# Mutating a nanobody against a DUF503 protein

The target is a DUF503 domain-containing protein from unclassified Armatimonadota.

Target sequence: MVIGLCTVELHLLESFSLKDKRRVLQSLMMRIRNRYNVSVTEVDHQNDWTRATVGIACVCTTSRLATQTLNHIINLIEHEPRVMIEDCSVEML

Starting nanobody, numbered sequentially along the chain: QVQLVESGGGLVQAGGSLRLSCAASGSDSPVRLMGWYRQAPGKQRELVAAITSKMRIKYADSVKGRFTLSRDNAKNTVYLQMNSLKPEDTAVYYCNVYYDEPYWGQGTQVTVSS

Backbone model:
């Protein structure tokens, strides 16, 4: 059993309020939850409308499957036009 | 105090090229995101291209393949090479730089004539 943890630092490219940011983030996180069996939530910068830190965790049988799942999610985030990844990190626990 | 120095812009015929640059100074924090937005008369400001300190780049669909964004981290300077310019690219172009919050340049006019 492996726990994959991904931490993603995001820029909100066209957000002009916390309401705009939350709409974008909730939409993105819901798409992730609907497609992947993972936990996803905003873990820092909740009061900053121009950035967010999102945590993503999965429980998998192997490190290869965990890495594959997290890479697919990172790619989904890369294709979201309203955000941009500043940095991301992946750990196997 | 953060300062942005924009250069480039001007009038060019369709099919021509321009190069914009923007140098950021005045902060002890590393520059995270740099990029360009544009605003045409009667339209909202829109993203053109943005680049992170780790060289991740995003382009608006309307400029992909024609514009190239780059940055020099040592000089905290972002460059926008605009090729194959079209009249639709006519706008005021704004440098955007992000440390812990966004800062905006004064804007530079780009005019593409047919």

All structures and binding changes here are computational predictions, not measurements.

## 1. Y98N

The binder's Y98, in CDR3, rests against target H11 and T50. Is the Y98N design expected to keep, gain or lose binding relative to the incumbent, the best design so far, which here is the starting sequence?

It is likely to keep it, and the incumbent stays. The shorter asparagine only grazes H11 and T50, which suggests that the tyrosine ring's contacts bring little net benefit.

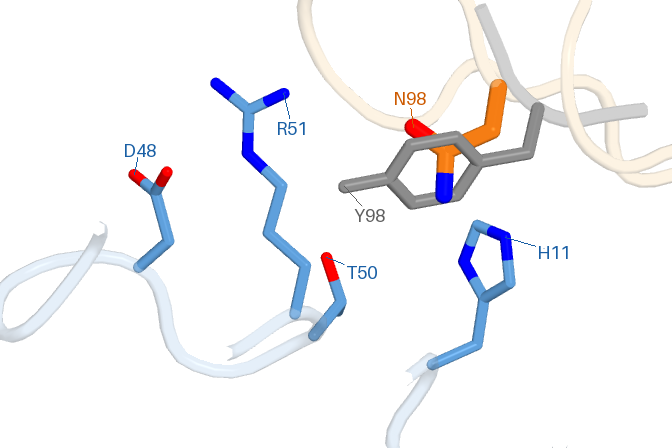
Y98N is shown near target H11, D48, T50 and R51, with the old side chain in gray, the new one in orange and target residues in blue. The close-ups each come from a single predicted structure, whose polar contacts are dashed; the text counts only contacts that most of the models share.

## 2. R32N, T52W, S53Y and R56F

In CDR1, the binder's R32 forms a salt bridge with target E9, touches E86 and lies near the like-charged R51. In CDR2, T52 contacts target M84 and E86, S53 hydrogen-bonds to E86, and R56 pairs with E78 while touching I85. Do these four mutations improve predicted binding?

No, it is far worse, and they are dropped. No reliable bound arrangement emerges. Removing positive charge and adding aromatic bulk beside an acidic surface could both hurt, but their effects cannot be separated here.

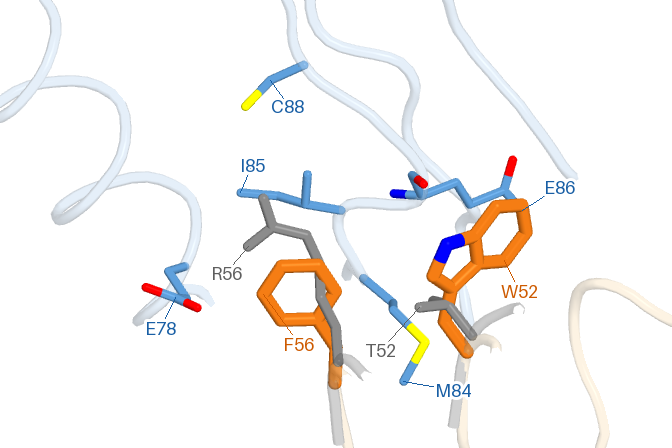
T52W and R56F are shown with target E78, M84, I85 and E86.

## 3. Y98H

The incumbent still has Y98 against target H11 and T50. How does Y98H affect the computed favourability of binding?

It goes up, and this design becomes the incumbent. Histidine keeps the contact with T50, though the one with H11 is not seen in this model. A smaller polar ring may fit more easily, but the contacts alone do not explain the gain.

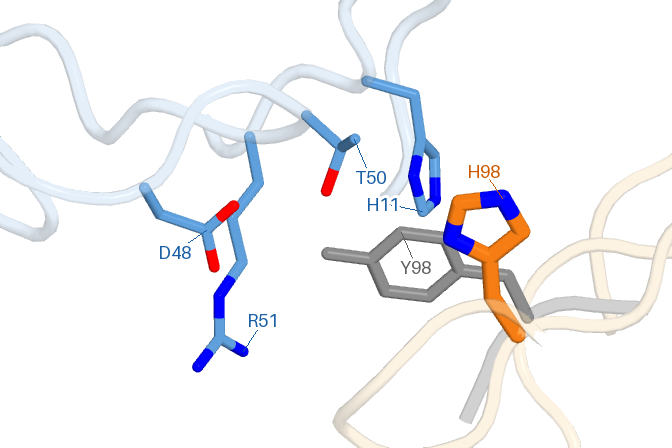
Y98H is shown with target H11, D48, T50 and R51.

## 4. R32Y, L33W, T52V and K54H

The binder's R32 pairs with target E9 near E86 and R51, and its CDR1 neighbour L33 leans on target H11. In CDR2, T52 meets target M84 and E86, and K54 forms a salt bridge with D87. Is the predicted effect of these four mutations on affinity positive, negative or null?

Strongly negative, so the incumbent stands. The nanobody cannot be placed on the target with any certainty. Lost salt bridges or crowding by the new rings are plausible causes, with no single mutation identifiably responsible.

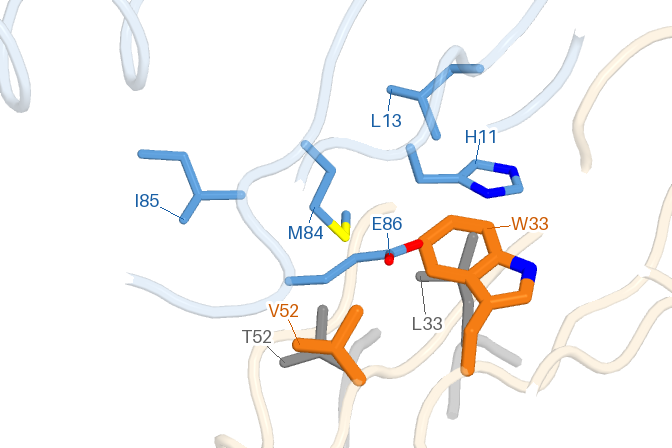
L33W and T52V are shown with target H11, L13, M84, I85 and E86.

## 5. K58W

The binder's K58, in CDR2, hydrogen-bonds to the backbone of target E80 and V83 and lies along M84. Should the K58W design be expected to keep, gain or lose binding?

It is likely to lose a great deal, and is discarded. This mutation alone leaves the modelled complex uncertain. Lysine's flexible chain can deliver an amino group to several backbone carbonyls at once, an arrangement that a rigid, bulky tryptophan probably cannot reproduce.

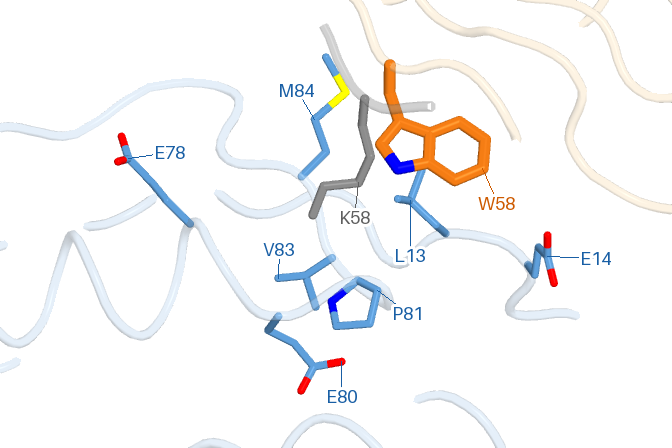
K58W is shown with target L13, E78, E80, V83 and M84.

## 6. S53R, M55G, R56K and I57T

Within the binder's CDR2, S53 hydrogen-bonds to target E86, and R56 pairs with E78 and touches I85. M55 has no consistent partner, while I57 only brushes target M84. Does mutating all four make the nanobody a better binder in the model?

No, predicted binding stays about the same, and the incumbent is kept. R53 forms a salt bridge with E86, and K56 keeps the one with E78 while touching M84. G55 and T57 remain peripheral. The same acidic partners are engaged as before, which may be why little changes.

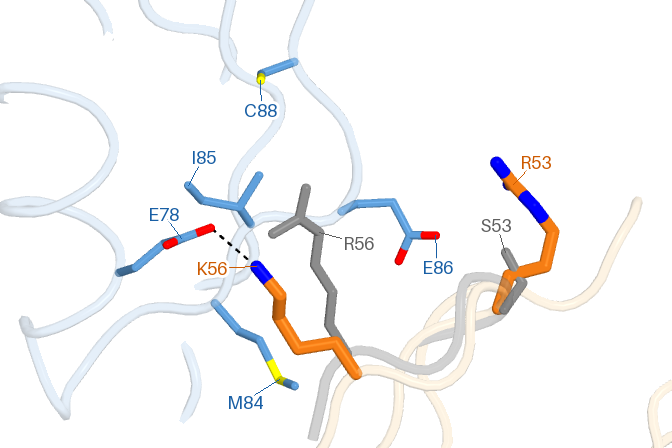
R56K and S53R are shown with target E78, M84, I85 and E86.

## 7. K54Y

The binder's K54 forms a salt bridge with D87, on a target strand. What does K54Y do to the computed favourability of binding?

It goes down sharply, and K54 stays. Tyrosine lies against target E86 and D87 but offers them no positive charge. Elsewhere, the binder's R32 loses target E9, S53 loses its hydrogen bond to E86, and framework L47 loses contact with L13. The ring's contacts appear to be a poor substitute for the charge pair.

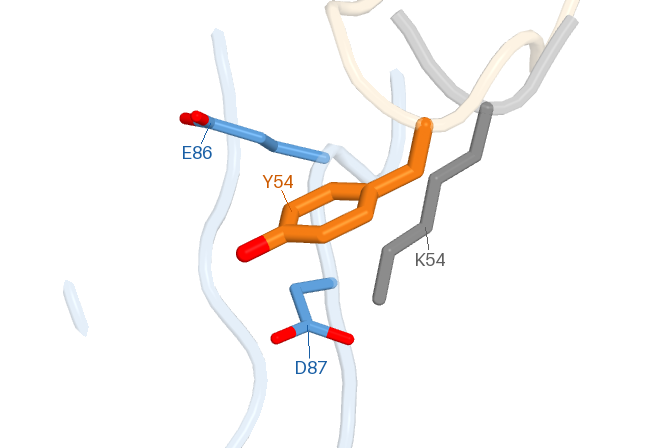
K54Y is shown with target E86 and D87.

## 8. A50S, S53M, R56H and D100G

The binder's A50, in CDR2, lightly touches target L13 and M84, and D100, in CDR3, just reaches target R51. Binder S53 hydrogen-bonds to target E86, while R56 engages E78 and I85. Are these four mutations predicted to have a positive, negative or null effect on affinity?

A large negative one, and none is kept. The model finds no convincing way to assemble the complex. The set weakens charge complementarity and puts a hydroxyl beside hydrophobic residues, but which change matters is unresolved.

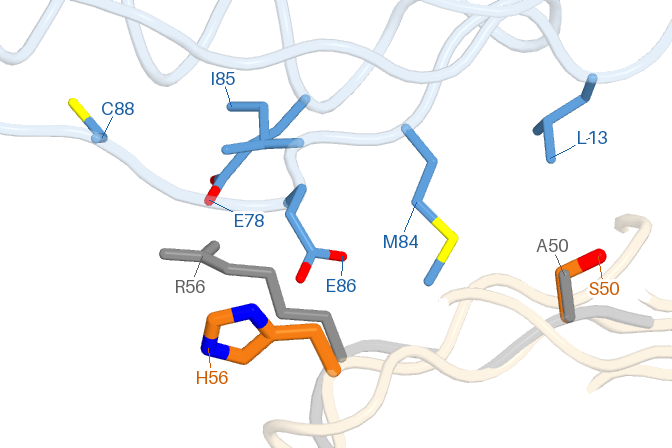
R56H and A50S are shown with target L13, E78, M84, I85 and E86.

## 9. I57L

The binder's I57 makes only glancing contact with target M84. Is the I57L design expected to keep, gain or lose binding?

It is likely to keep it, leaving the incumbent in place. Leucine grazes M84 just as isoleucine does. Moving a side-chain branch probably matters little this far toward the edge of the interface.

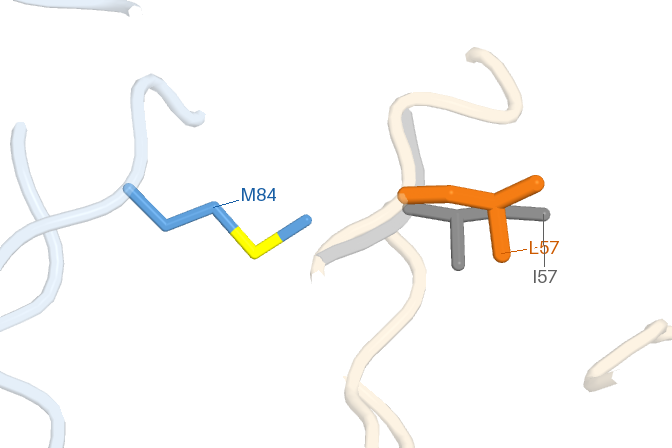
I57L is shown with target M84.

## 10. L33V

The binder's L33 sits against H11, on a target strand. Does L33V strengthen predicted binding?

Yes, it goes up, and the design becomes the incumbent, carrying V33 and H98. Valine touches both H11 and E86 on the target. The binder's R32 switches its salt bridge from target E9 to E86 and comes against R51, while binder A50 settles onto target M84. Binder S53 loses its hydrogen bond to E86. The shorter side chain may let the surrounding residues seat more snugly.

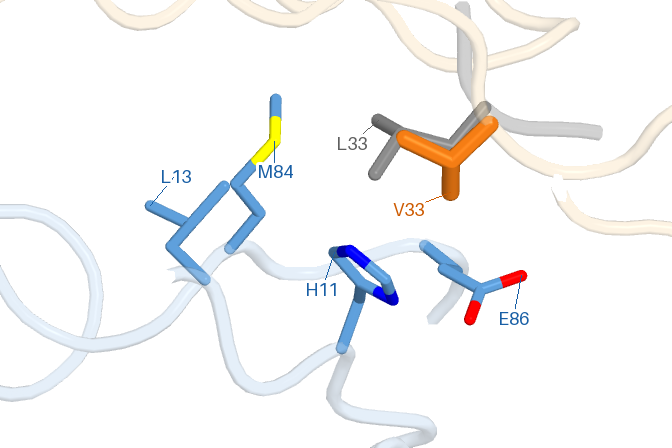
L33V is shown with target H11, L13, M84 and E86.

## 11. R56F

The binder's R56 pairs with E78, on a target helix, and touches target I85. How is the computed favourability of binding affected by R56F alone?

It goes down, so the incumbent is unchanged. Phenylalanine contacts I85 and E86, and the salt bridge is gone. A bulky nonpolar ring may be unwelcome among these acidic side chains, although this design cannot separate that cost from the loss of the charge.

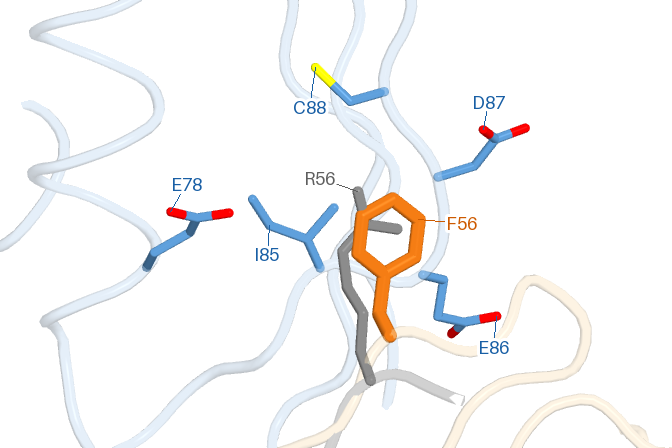
R56F is shown with target E78, I85, E86 and D87.

## 12. R32N

The binder's R32 now forms a salt bridge with target E86 and lies against R51 despite their like charges. Is the modelled effect of R32N on affinity positive, negative or null?

Strongly negative, and R32 stays. Asparagine touches target H11 instead. The binder's V33, L47 and A50 lose contact with target E86, L13 and M84, respectively. New contacts from binder Y37 to target E14, and from K54 and R56 to E86, do not make up for it. Pairing with E86 seems to outweigh any repulsion from R51.

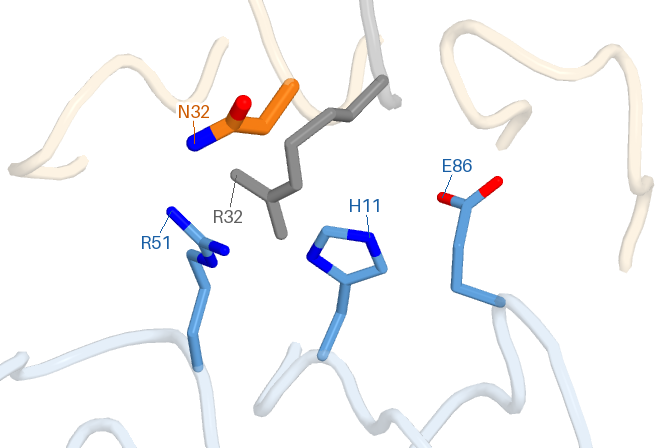
R32N is shown with target H11, R51 and E86.

## 13. S53R, R56S, I57T and H98N

In the incumbent, S53 has no lasting target partner, R56 engages target E78 and I85, I57 skims M84, and H98 contacts H11 and T50. With all four mutated, is the design expected to keep, gain or lose binding?

It is likely to gain, and becomes the incumbent with all four mutations alongside V33. R53 finds no regular partner, S56 and T57 only brush target M84, and N98 rests on H11. These contacts do not explain the gain, and no one mutation can be credited. The salt bridge to E78 appears dispensable here, which points toward the ring itself as a problem in R56F.

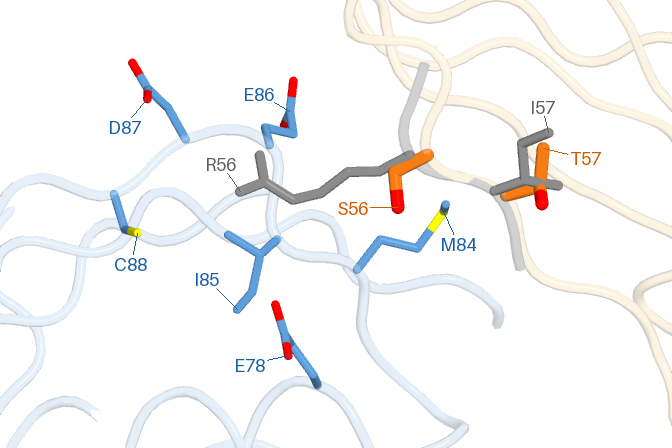
R56S and I57T are shown with target E78, M84, I85 and E86.

## 14. R32F

The binder's R32 still pairs with target E86 and lies against R51. Does R32F make the nanobody bind better in the model?

No, predicted binding is much worse, and the mutation is dropped. Phenylalanine contacts target H11 and R51 but forms no salt bridge. Binder V33 again loses E86 and L47 loses L13, while N98 shifts from H11 to T50 and Y37 gains E14. With both a small polar residue and an aromatic one faring badly, arginine's reach and charge are probably what counts.

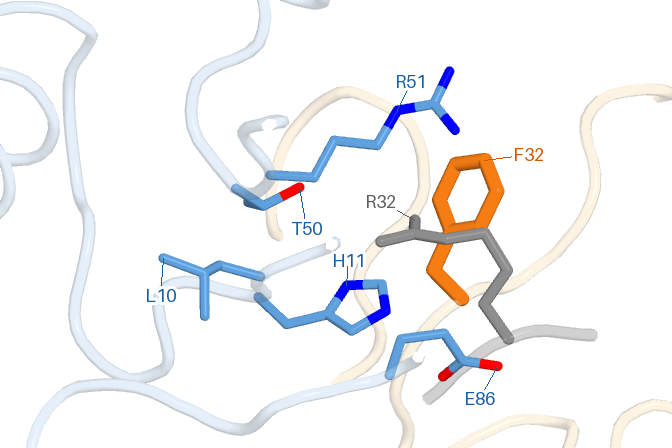
R32F is shown with target H11, T50, R51 and E86.

## 15. K54I

The binder's K54 retains its salt bridge with target D87. How does the computed favourability of binding respond to K54I?

It goes down, and the incumbent holds. Isoleucine makes no persistent target contact. In the binder's framework, Y37 moves its hydrogen bond from the backbone of target L13 to that of E14. As with tyrosine at position 54, the likely cost is leaving D87 without its positive partner.

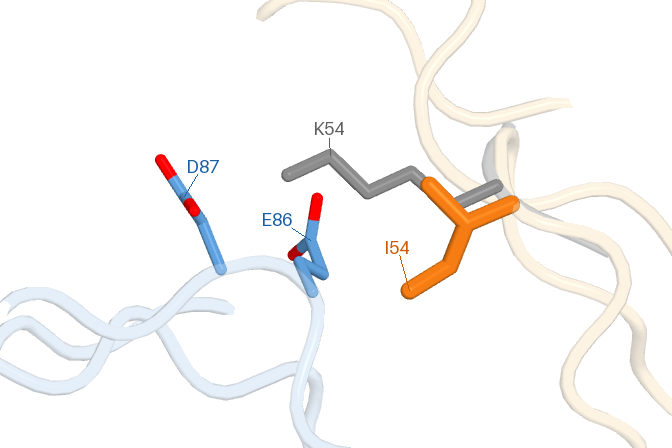
K54I is shown with target E86 and D87.

## 16. N98Y

The binder's N98 touches target H11, and N98Y restores the starting residue. Is the predicted effect on affinity positive, negative or null?

Negative, so N98 is retained. Tyrosine contacts both H11 and T50, but binder Y37 loses its hydrogen bond to the backbone of target L13, and framework W104 loses contact with target F16. The larger ring may disturb the fit nearby. Since Y98N is neutral in the starting design, this preference seems to depend on the other mutations.

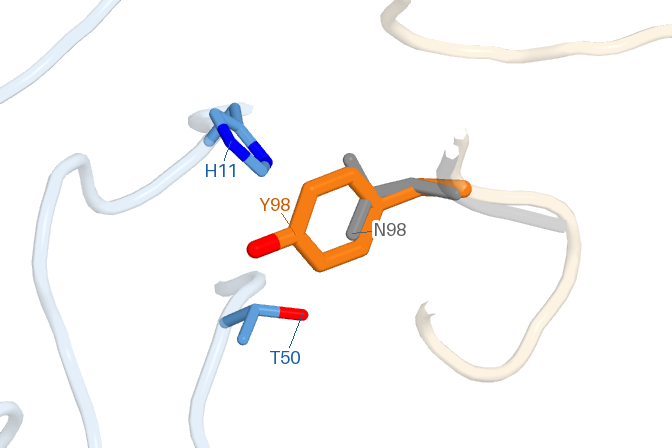
N98Y is shown with target H11 and T50.

## 17. S56A

The binder's S56 has only a slight contact with target M84. Is the S56A design expected to keep, gain or lose binding?

It is likely to keep it, and the incumbent remains. Alanine brushes M84 in the same way, suggesting that the serine hydroxyl contributes little.

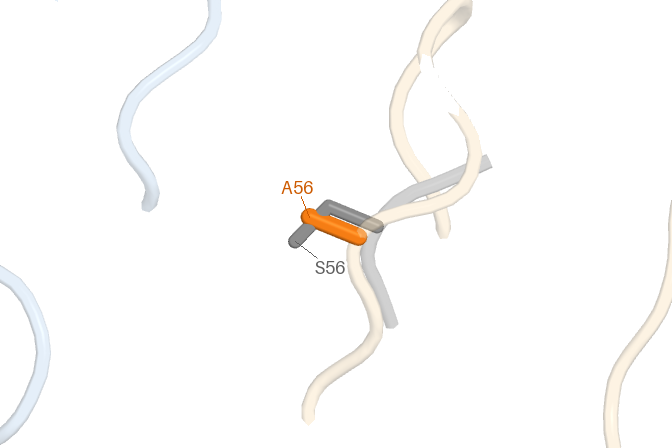
S56A is shown with no target residue close enough to be drawn.

## The final design and what the target favors

The best design overall is design 13, which differs from the start by L33V, S53R, R56S, I57T and Y98N. It is predicted to bind far better than the start, with a confidently modelled interface.

Final nanobody sequence: QVQLVESGGGLVQAGGSLRLSCAASGSDSPVRVMGWYRQAPGKQRELVAAITRKMSTKYADSVKGRFTLSRDNAKNTVYLQMNSLKPEDTAVYYCNVNYDEPYWGQGTQVTVSS

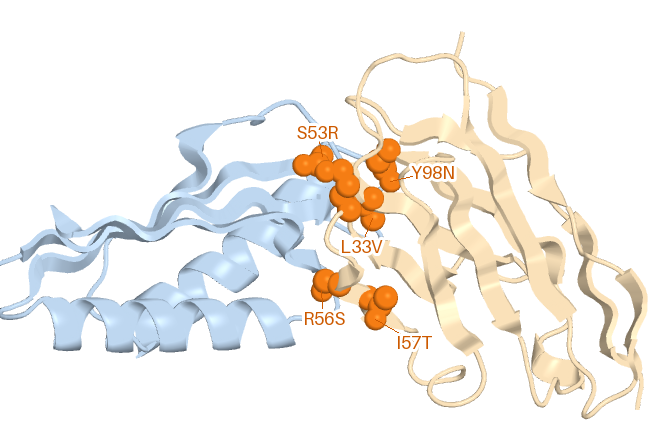
The whole final complex is shown with the target in pale blue, the binder in pale orange and the side chains that differ from the start as orange spheres.

The predictions favor long, positively charged side chains at three binder positions. R32 pairs with target E86, K54 pairs with D87, and K58 hydrogen-bonds to the backbone of E78, E80 and V83 while lying against L13 and M84. Every single mutation tried at these positions lowers predicted binding.

Around them, the predictions favor compact residues: binder V33 against target H11 and E86, and histidine or asparagine at binder position 98, near H11 and T50. The final model also has binder A50 and T52 on target M84, D100 paired with target R51, and framework Y37 and L47 at target L13, with W104 on F16. None of these supporting residues is mutated on its own, so their individual importance is uncertain.

Binder positions 53, 55 and 57 appear more tolerant, and position 56 accepts serine or alanine. The predictions argue against removing the charges at 32, 54 and 58, and against adding aromatic bulk there or at 56, even when the ring makes contacts of its own.